How does a helical binder grip a surface that combines acidic loops with strands bearing glycines and aromatic rings? Carboxylates are costly to strip of water, and glycine offers little but backbone. This is the problem posed to an 84-residue minibinder by our target, a bacterial TldD/PmbA family protein.

Target sequence: MTALARNKINSLVRILKNKSSVEFKHDELYYQVFESSEGGYAINVYSSDARDEDGELIYSNMIDGGLCSGSARDAVTFML

Starting binder: DRRIRRFLDVIDIFEAVKPSYSEELSEKKAALQALLEQPGSDEERKAVLQEVRSALDERLQEARREAGGETFWRRFLEALRRRQ

Predicted starting complex, target first:
């Protein structure tokens, strides 16, 4: 597992806190992290950033994911 | 309308594979059906669809964490591919 640079993590955390969601690529996978209605975070991991004709990430490309009850920083790094 | 119907199909698949989630998904299913009957502005439609997608994703990750979650996920993806 290749580590993300600390300044990139800090930037992603800032976006997540400000926009309630953030998306990024890492090691050829595409990550989507967003605030849960219950106060934590949900994470989706896709094999590709491909979107359908309606602009939605494609469920059949989703290969992993999880729920994180920690901080925004915990959520950004949760599946890395 | 295509996008709404796609989300309704995803919910139907989710319920078929894991029926215990029917009640949790019922509110979002109702919201989508209401949009088919009375579509609001484009902005209102986008907001509802975004909320539904987020709720679906959250429920999917919850179901995947439960016992049998690997089997659930595999069956869910298989069903999606067959119905696309």
């Amino acid at each position: 597992m290749t580590a993300l640079a600390r300044n990139k993590i800090n930037s992603l955390v800032r976006i997540l806190k400000n926009k309630s969601s953030v998306e990024f690529k890492h090691d050829e996978l595409y990550y989507q992290v967003f605030e849960s209605s219950e106060g934590g975070y949900a994470i989706n991991v896709y094999s590709s950033d491909a979107r359908d004709e309606d602009g939605e990430l494609i469920y059949s490309n989703m290969i992993d994911g999880g729920l994180c009850s920690g901080s925004a920083r915990d959520a950004v790094t949760f599946m890395l | 309308d295509r996008r709404i119907r796609r989300f309704l199909d995803v919910i139907d698949i989710f319920e078929a594979v894991k029926p215990s989630y029917s009640e949790e998904l019922s509110e979002k299913k109702a919201a989508l059906q209401a949009l088919l009957e009375q579509p609001g502005s484009d902005e209102e439609r986008k907001a509802v669809l975004q909320e539904v997608r987020s709720a679906l994703d959250e429920r999917l990750q919850e179901a995947r964490r439960e016992a049998g979650g690997e089997t659930f996920w595999r069956r869910f993806l298989e069903a999606l591919r067959r119905r696309q």

Every structure and every effect on binding here is computed by a model, not measured. Each round mutates the parent sequence, the best binder so far. Residues belong to the binder unless marked as the target's.

## Round 1

In Q61S+R64D+R81S, the original Q61 hydrogen-bonds to target N44 and G66, R64 pairs with target D64, and R81 grazes target S60. Predicted binding is much weaker, and the model cannot place the binder reliably. Putting an acid opposite target D64 may contribute.

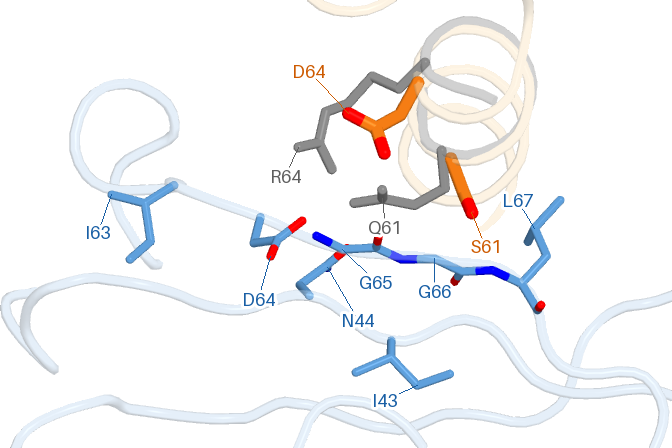
Q61S+R64D overlaid on the parent pose near target N44 and D64, with old side chains gray, new ones orange and target residues blue. Throughout, dashed lines are the polar contacts of just the one model drawn; some don't hold up in repeat predictions, and the text doesn't count them.

## Round 2

L49Y+Q61F+E62R again replaces Q61, along with L49, which lacks a steady partner, and E62, which brushes target L67. Predicted binding is essentially unchanged, so the parent sequence stays. F61 lies against target M62 and G65 through L67, perhaps offsetting lost hydrogen bonds with nonpolar contact.

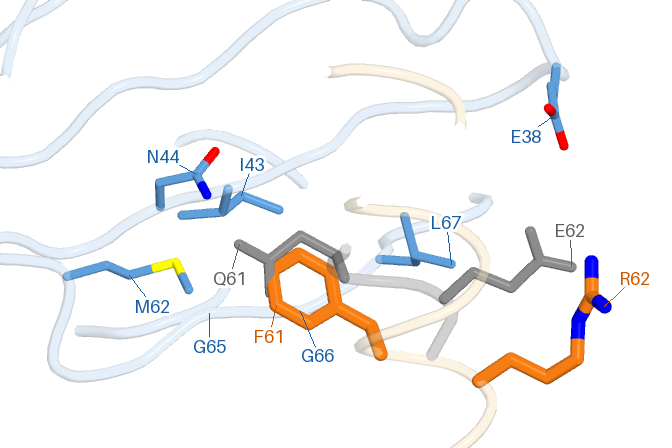
Q61F+E62R beside target E38, M62 and L67.

## Round 3

E58S+R59M+R81K replaces E58, which hydrogen-bonds to target S36, and two arginines that skim target E38 and S60. The variant is far less likely to bind, by the model, and has no dependable placement. Losing the glutamate's bond is one possible cause.

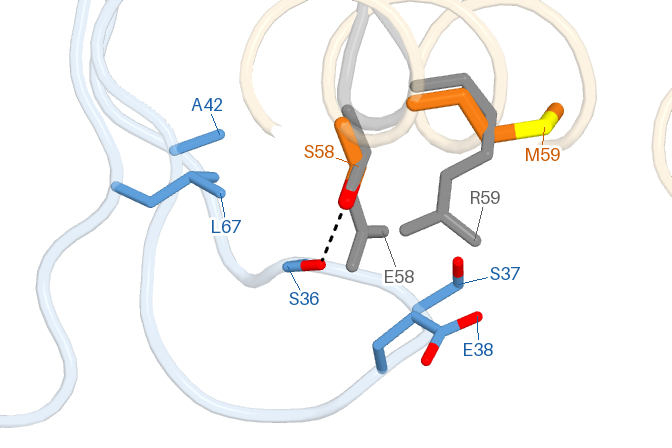
E58S+R59M near target S36, S37 and E38.

## Round 4

Before R3L+R64K+L80Y, the arginines form salt bridges with target E56 and D64, and L80 rests on target Y59. The modelled interaction gets much weaker. The binder's position becomes uncertain, so contacts cannot tell us which mutation is responsible.

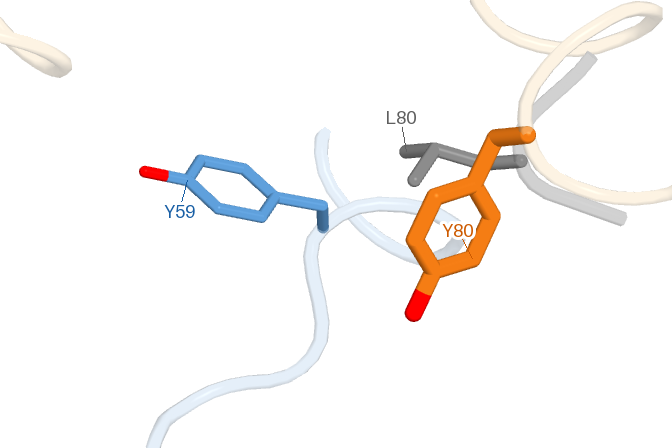
L80Y overlaid on the parent pose beside target Y59.

## Round 5

R53G+D57N+R59S alters a polar network: R53 bonds to target Y46, E56, L57 and Y59, and D57 to target N44 and Y59, while R59 is peripheral. The set is predicted to weaken binding greatly, leaving no reliable pose. Glycine plausibly costs both arginine's bonds and helix stability.

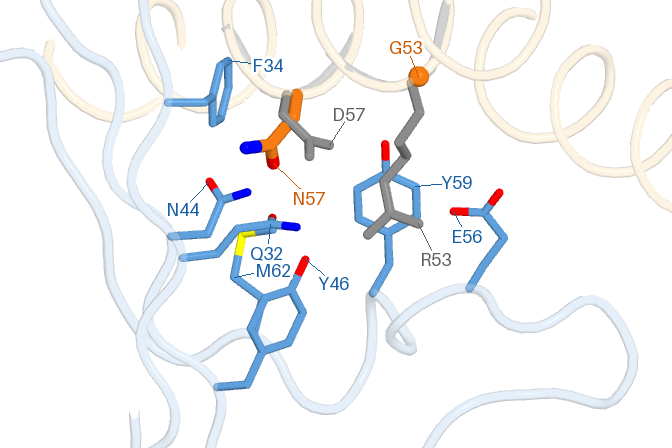
R53G+D57N overlaid on the parent pose near target N44, Y46 and Y59.

## Round 6

In D1S+R3S+Q50R, only R3 starts with steady contacts, to target D54 and E56. Predicted binding is much stronger, and this becomes the parent sequence.

The binder shifts. S3 hydrogen-bonds to target D52, E53 and D54, R50 pairs with target E56, and R45 and K46 reach target D54. A small hydroxyl side chain may let the acidic loop approach closely while arginines balance its charge, though the mutations are not tested separately.

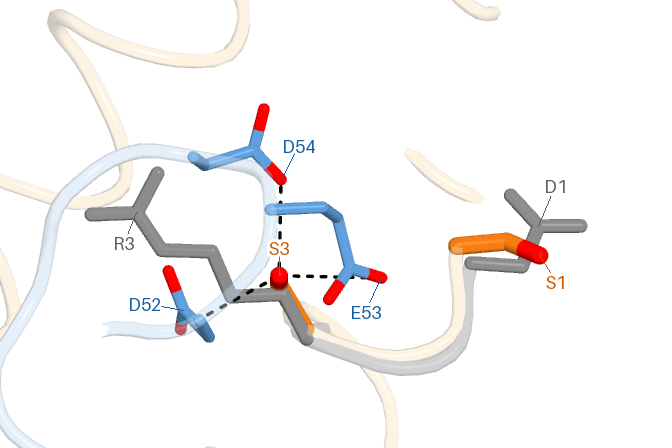
D1S+R3S near target D52, E53 and D54, with the old binder overlaid on the new pose.

## Round 7

Next comes Q61T+L77Y. In the shifted pose, Q61 lies against target F34, S36 and A42, and L77 against target M62 and I63. The variant is inferior by the score. Y77 keeps both partners, but T61 retains only target A42, suggesting that threonine is too short.

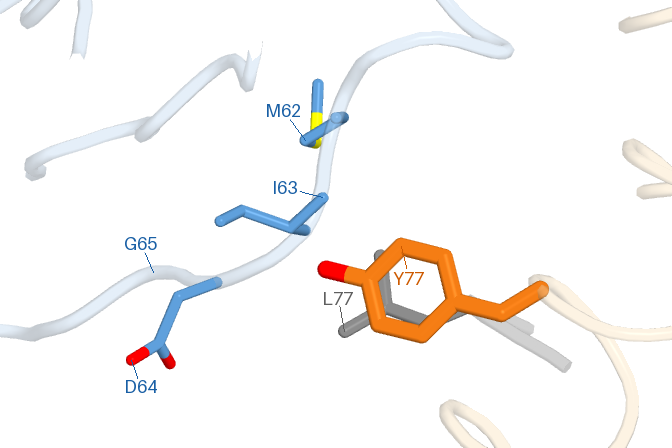
L77Y beside target M62 and I63.

## Round 8

R45E+L56V+R64K changes the residues touching target D54, Y59 and the G65 to L67 stretch, respectively. The modelled interaction gets far weaker. The binder moves, E45 disengages, V56 scarcely reaches target Y59, and K64 pairs with target D64. Repulsion between E45 and the acidic loop probably contributes.

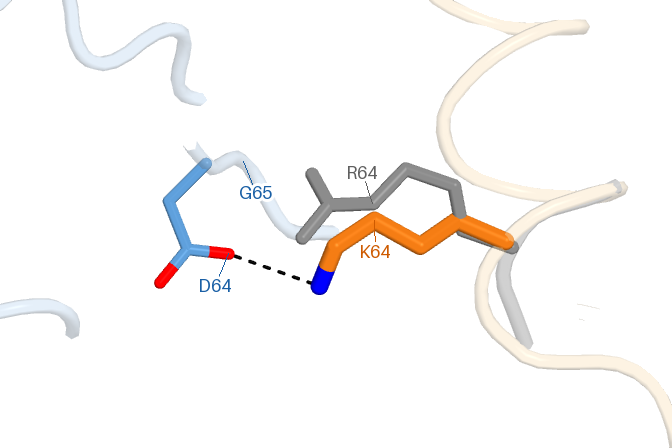
R64K near target D64 and G65, with the old binder overlaid on the new pose.

## Round 9

Q61F alone replaces the glutamine lying on target F34, S36 and A42. It is predicted to strengthen binding and is carried forward.

The ring covers target S36, G40, Y41, A42 and L67, and its flat face likely suits a patch rich in small residues. Round 2 includes this mutation without a net gain, so the pose or the accompanying mutations seem to matter.

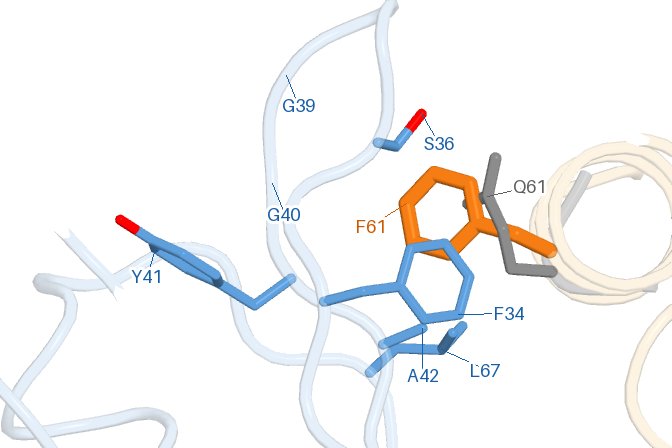
Q61F among target S36, G40, Y41, A42 and L67.

## Round 10

S3R+L80V replaces the serine bonded to target D52 through D54 and the leucine on target Y59. Predicted binding is much weaker. V80 still touches target Y59, and R3 gains salt bridges to target D52 and D54, but serine's hydrogen bonds disappear. Close fit may matter more here than added charge.

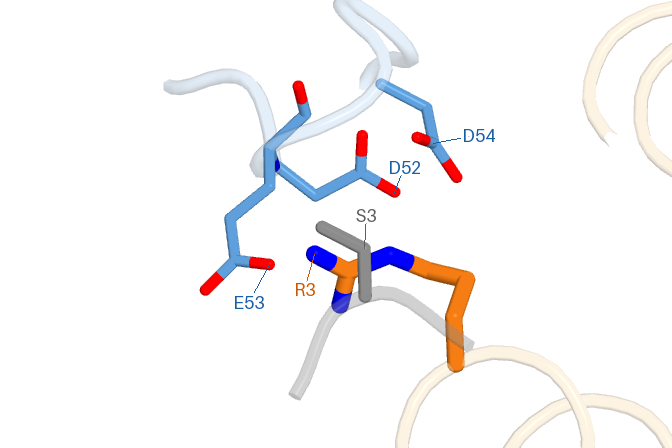
S3R beside target D52, E53 and D54.

## Round 11

Before R6Y+F7H+R65Q, R6 pairs with target E53, F7 contacts target E56 and Y59, and R65 bonds to the backbone of target G39. This variant is less likely to bind, by the model. Y6 bonds to the backbone of target S60, H7 keeps only target E56, and Q65 meets target L67. These apparently fail to repay the lost salt bridge and aromatic contact.

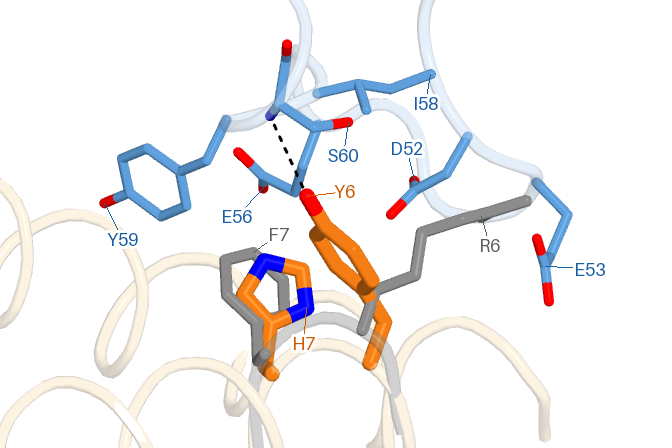
R6Y+F7H near target E53, E56, Y59 and S60.

## Round 12

R45L+R53N exchanges one arginine paired with target D54 and another bonded to target Y46, L57 and Y59. The result is far inferior by the score. L45 touches target D54 without balancing its charge, and N53 bonds only to target E56. Either loss could explain the drop.

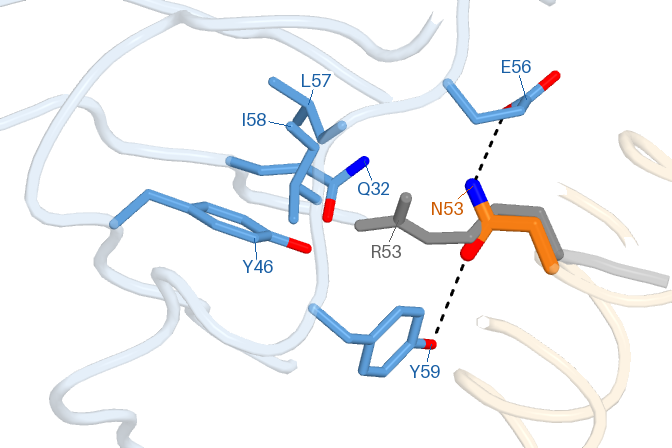
R53N near target Y46, E56, L57 and Y59.

## Round 13

In K46R+W73F, the lysine starts against target D54 and the tryptophan against target M62, D64 and G65. The modelled interaction gets stronger, and both mutations join the parent sequence. Each new residue keeps the same partners, so the contacts neither explain the gain nor assign it to one mutation.

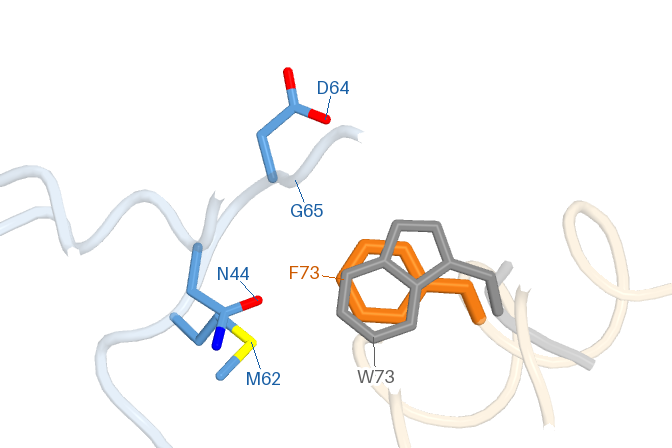
W73F beside target M62, D64 and G65.

## Round 14

L56E+F61V+R64Y alters the leucine on target Y59, the ring over target A42, and the arginine bonded to target N44 and G66. Together they are predicted to weaken binding sharply. The pose changes, binder E56 and V61 lack steady partners, and Y64 only grazes target D64 and G65. Lost packing and hydrogen bonds probably both count.

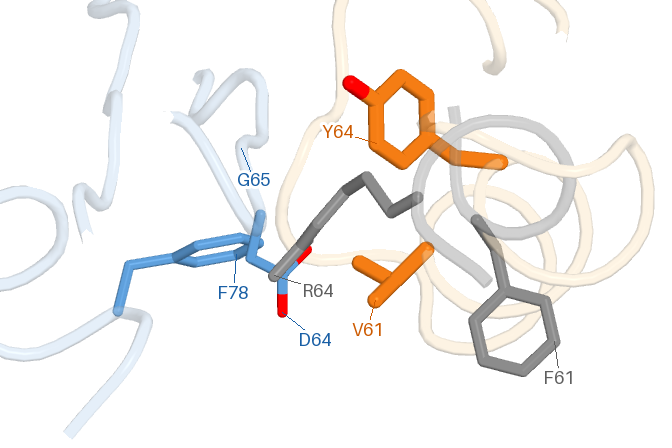
F61V+R64Y with target D64, G65 and F78, the old binder overlaid on the new pose.

## Round 15

R45Y+E62R replaces the arginine paired with target D54 and a glutamate close to target E38. Predicted binding is weaker. Y45 hydrogen-bonds to target D54, while R62 hardly reaches target E38. A neutral hydrogen bond may be a poor substitute for the salt bridge.

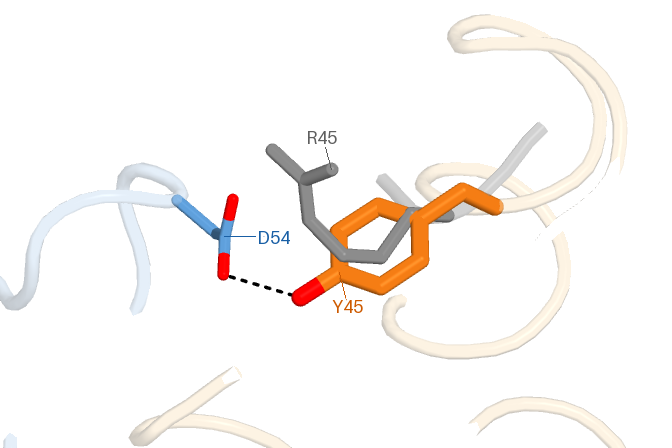
R45Y beside target D54.

## Round 16

S54R changes a serine with no lasting target contact in this pose. The modelled interaction is about the same, and the mutation is not kept. R54 also finds no partner, which probably explains the indifference.

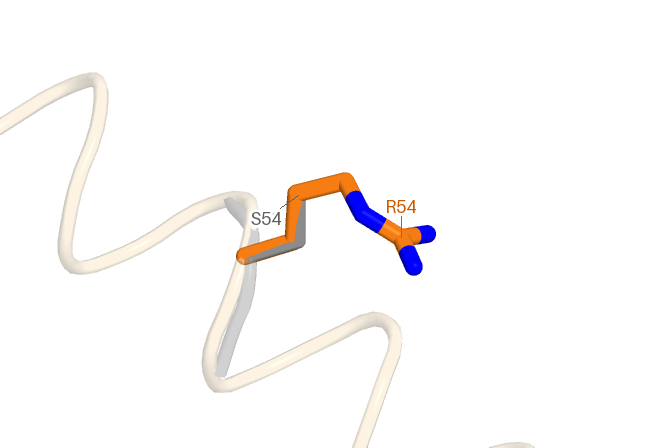
S54R, with no target residue close enough to draw.

## What the predictions favor

The best design carries D1S+R3S+K46R+Q50R+Q61F+W73F, and its predicted binding is far stronger than the starting binder's.

Final sequence: SRSIRRFLDVIDIFEAVKPSYSEELSEKKAALQALLEQPGSDEERRAVLREVRSALDERLFEARREAGGETFFRRFLEALRRRQ

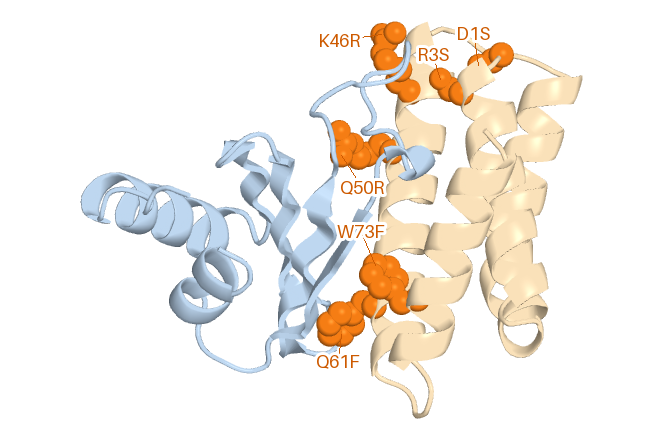
The final complex, with the target pale blue, the binder pale orange and side chains that differ from the start as orange spheres.

At the target's acidic loop, the predictions favor a small hydrogen-bonding residue at binder position 3, supported by R6, R45 and R50 pairing with target E53, D54 and E56. Around target Y59, they favor hydrogen bonds from R53 and D57, with nonpolar contact from F7, L56 and L80. Along the strands, they favor phenylalanine at 61, an arginine at 64 that reaches the target backbone, and F73 against target M62.

Only Q61F shows its benefit in isolation, so the other preferences are inferred from contacts and grouped mutations. With that caution, the predictions argue against a bulky residue at 3, loss of positive charge at 45, shorter side chains at 53 or 61, and replacement of the arginine at 64.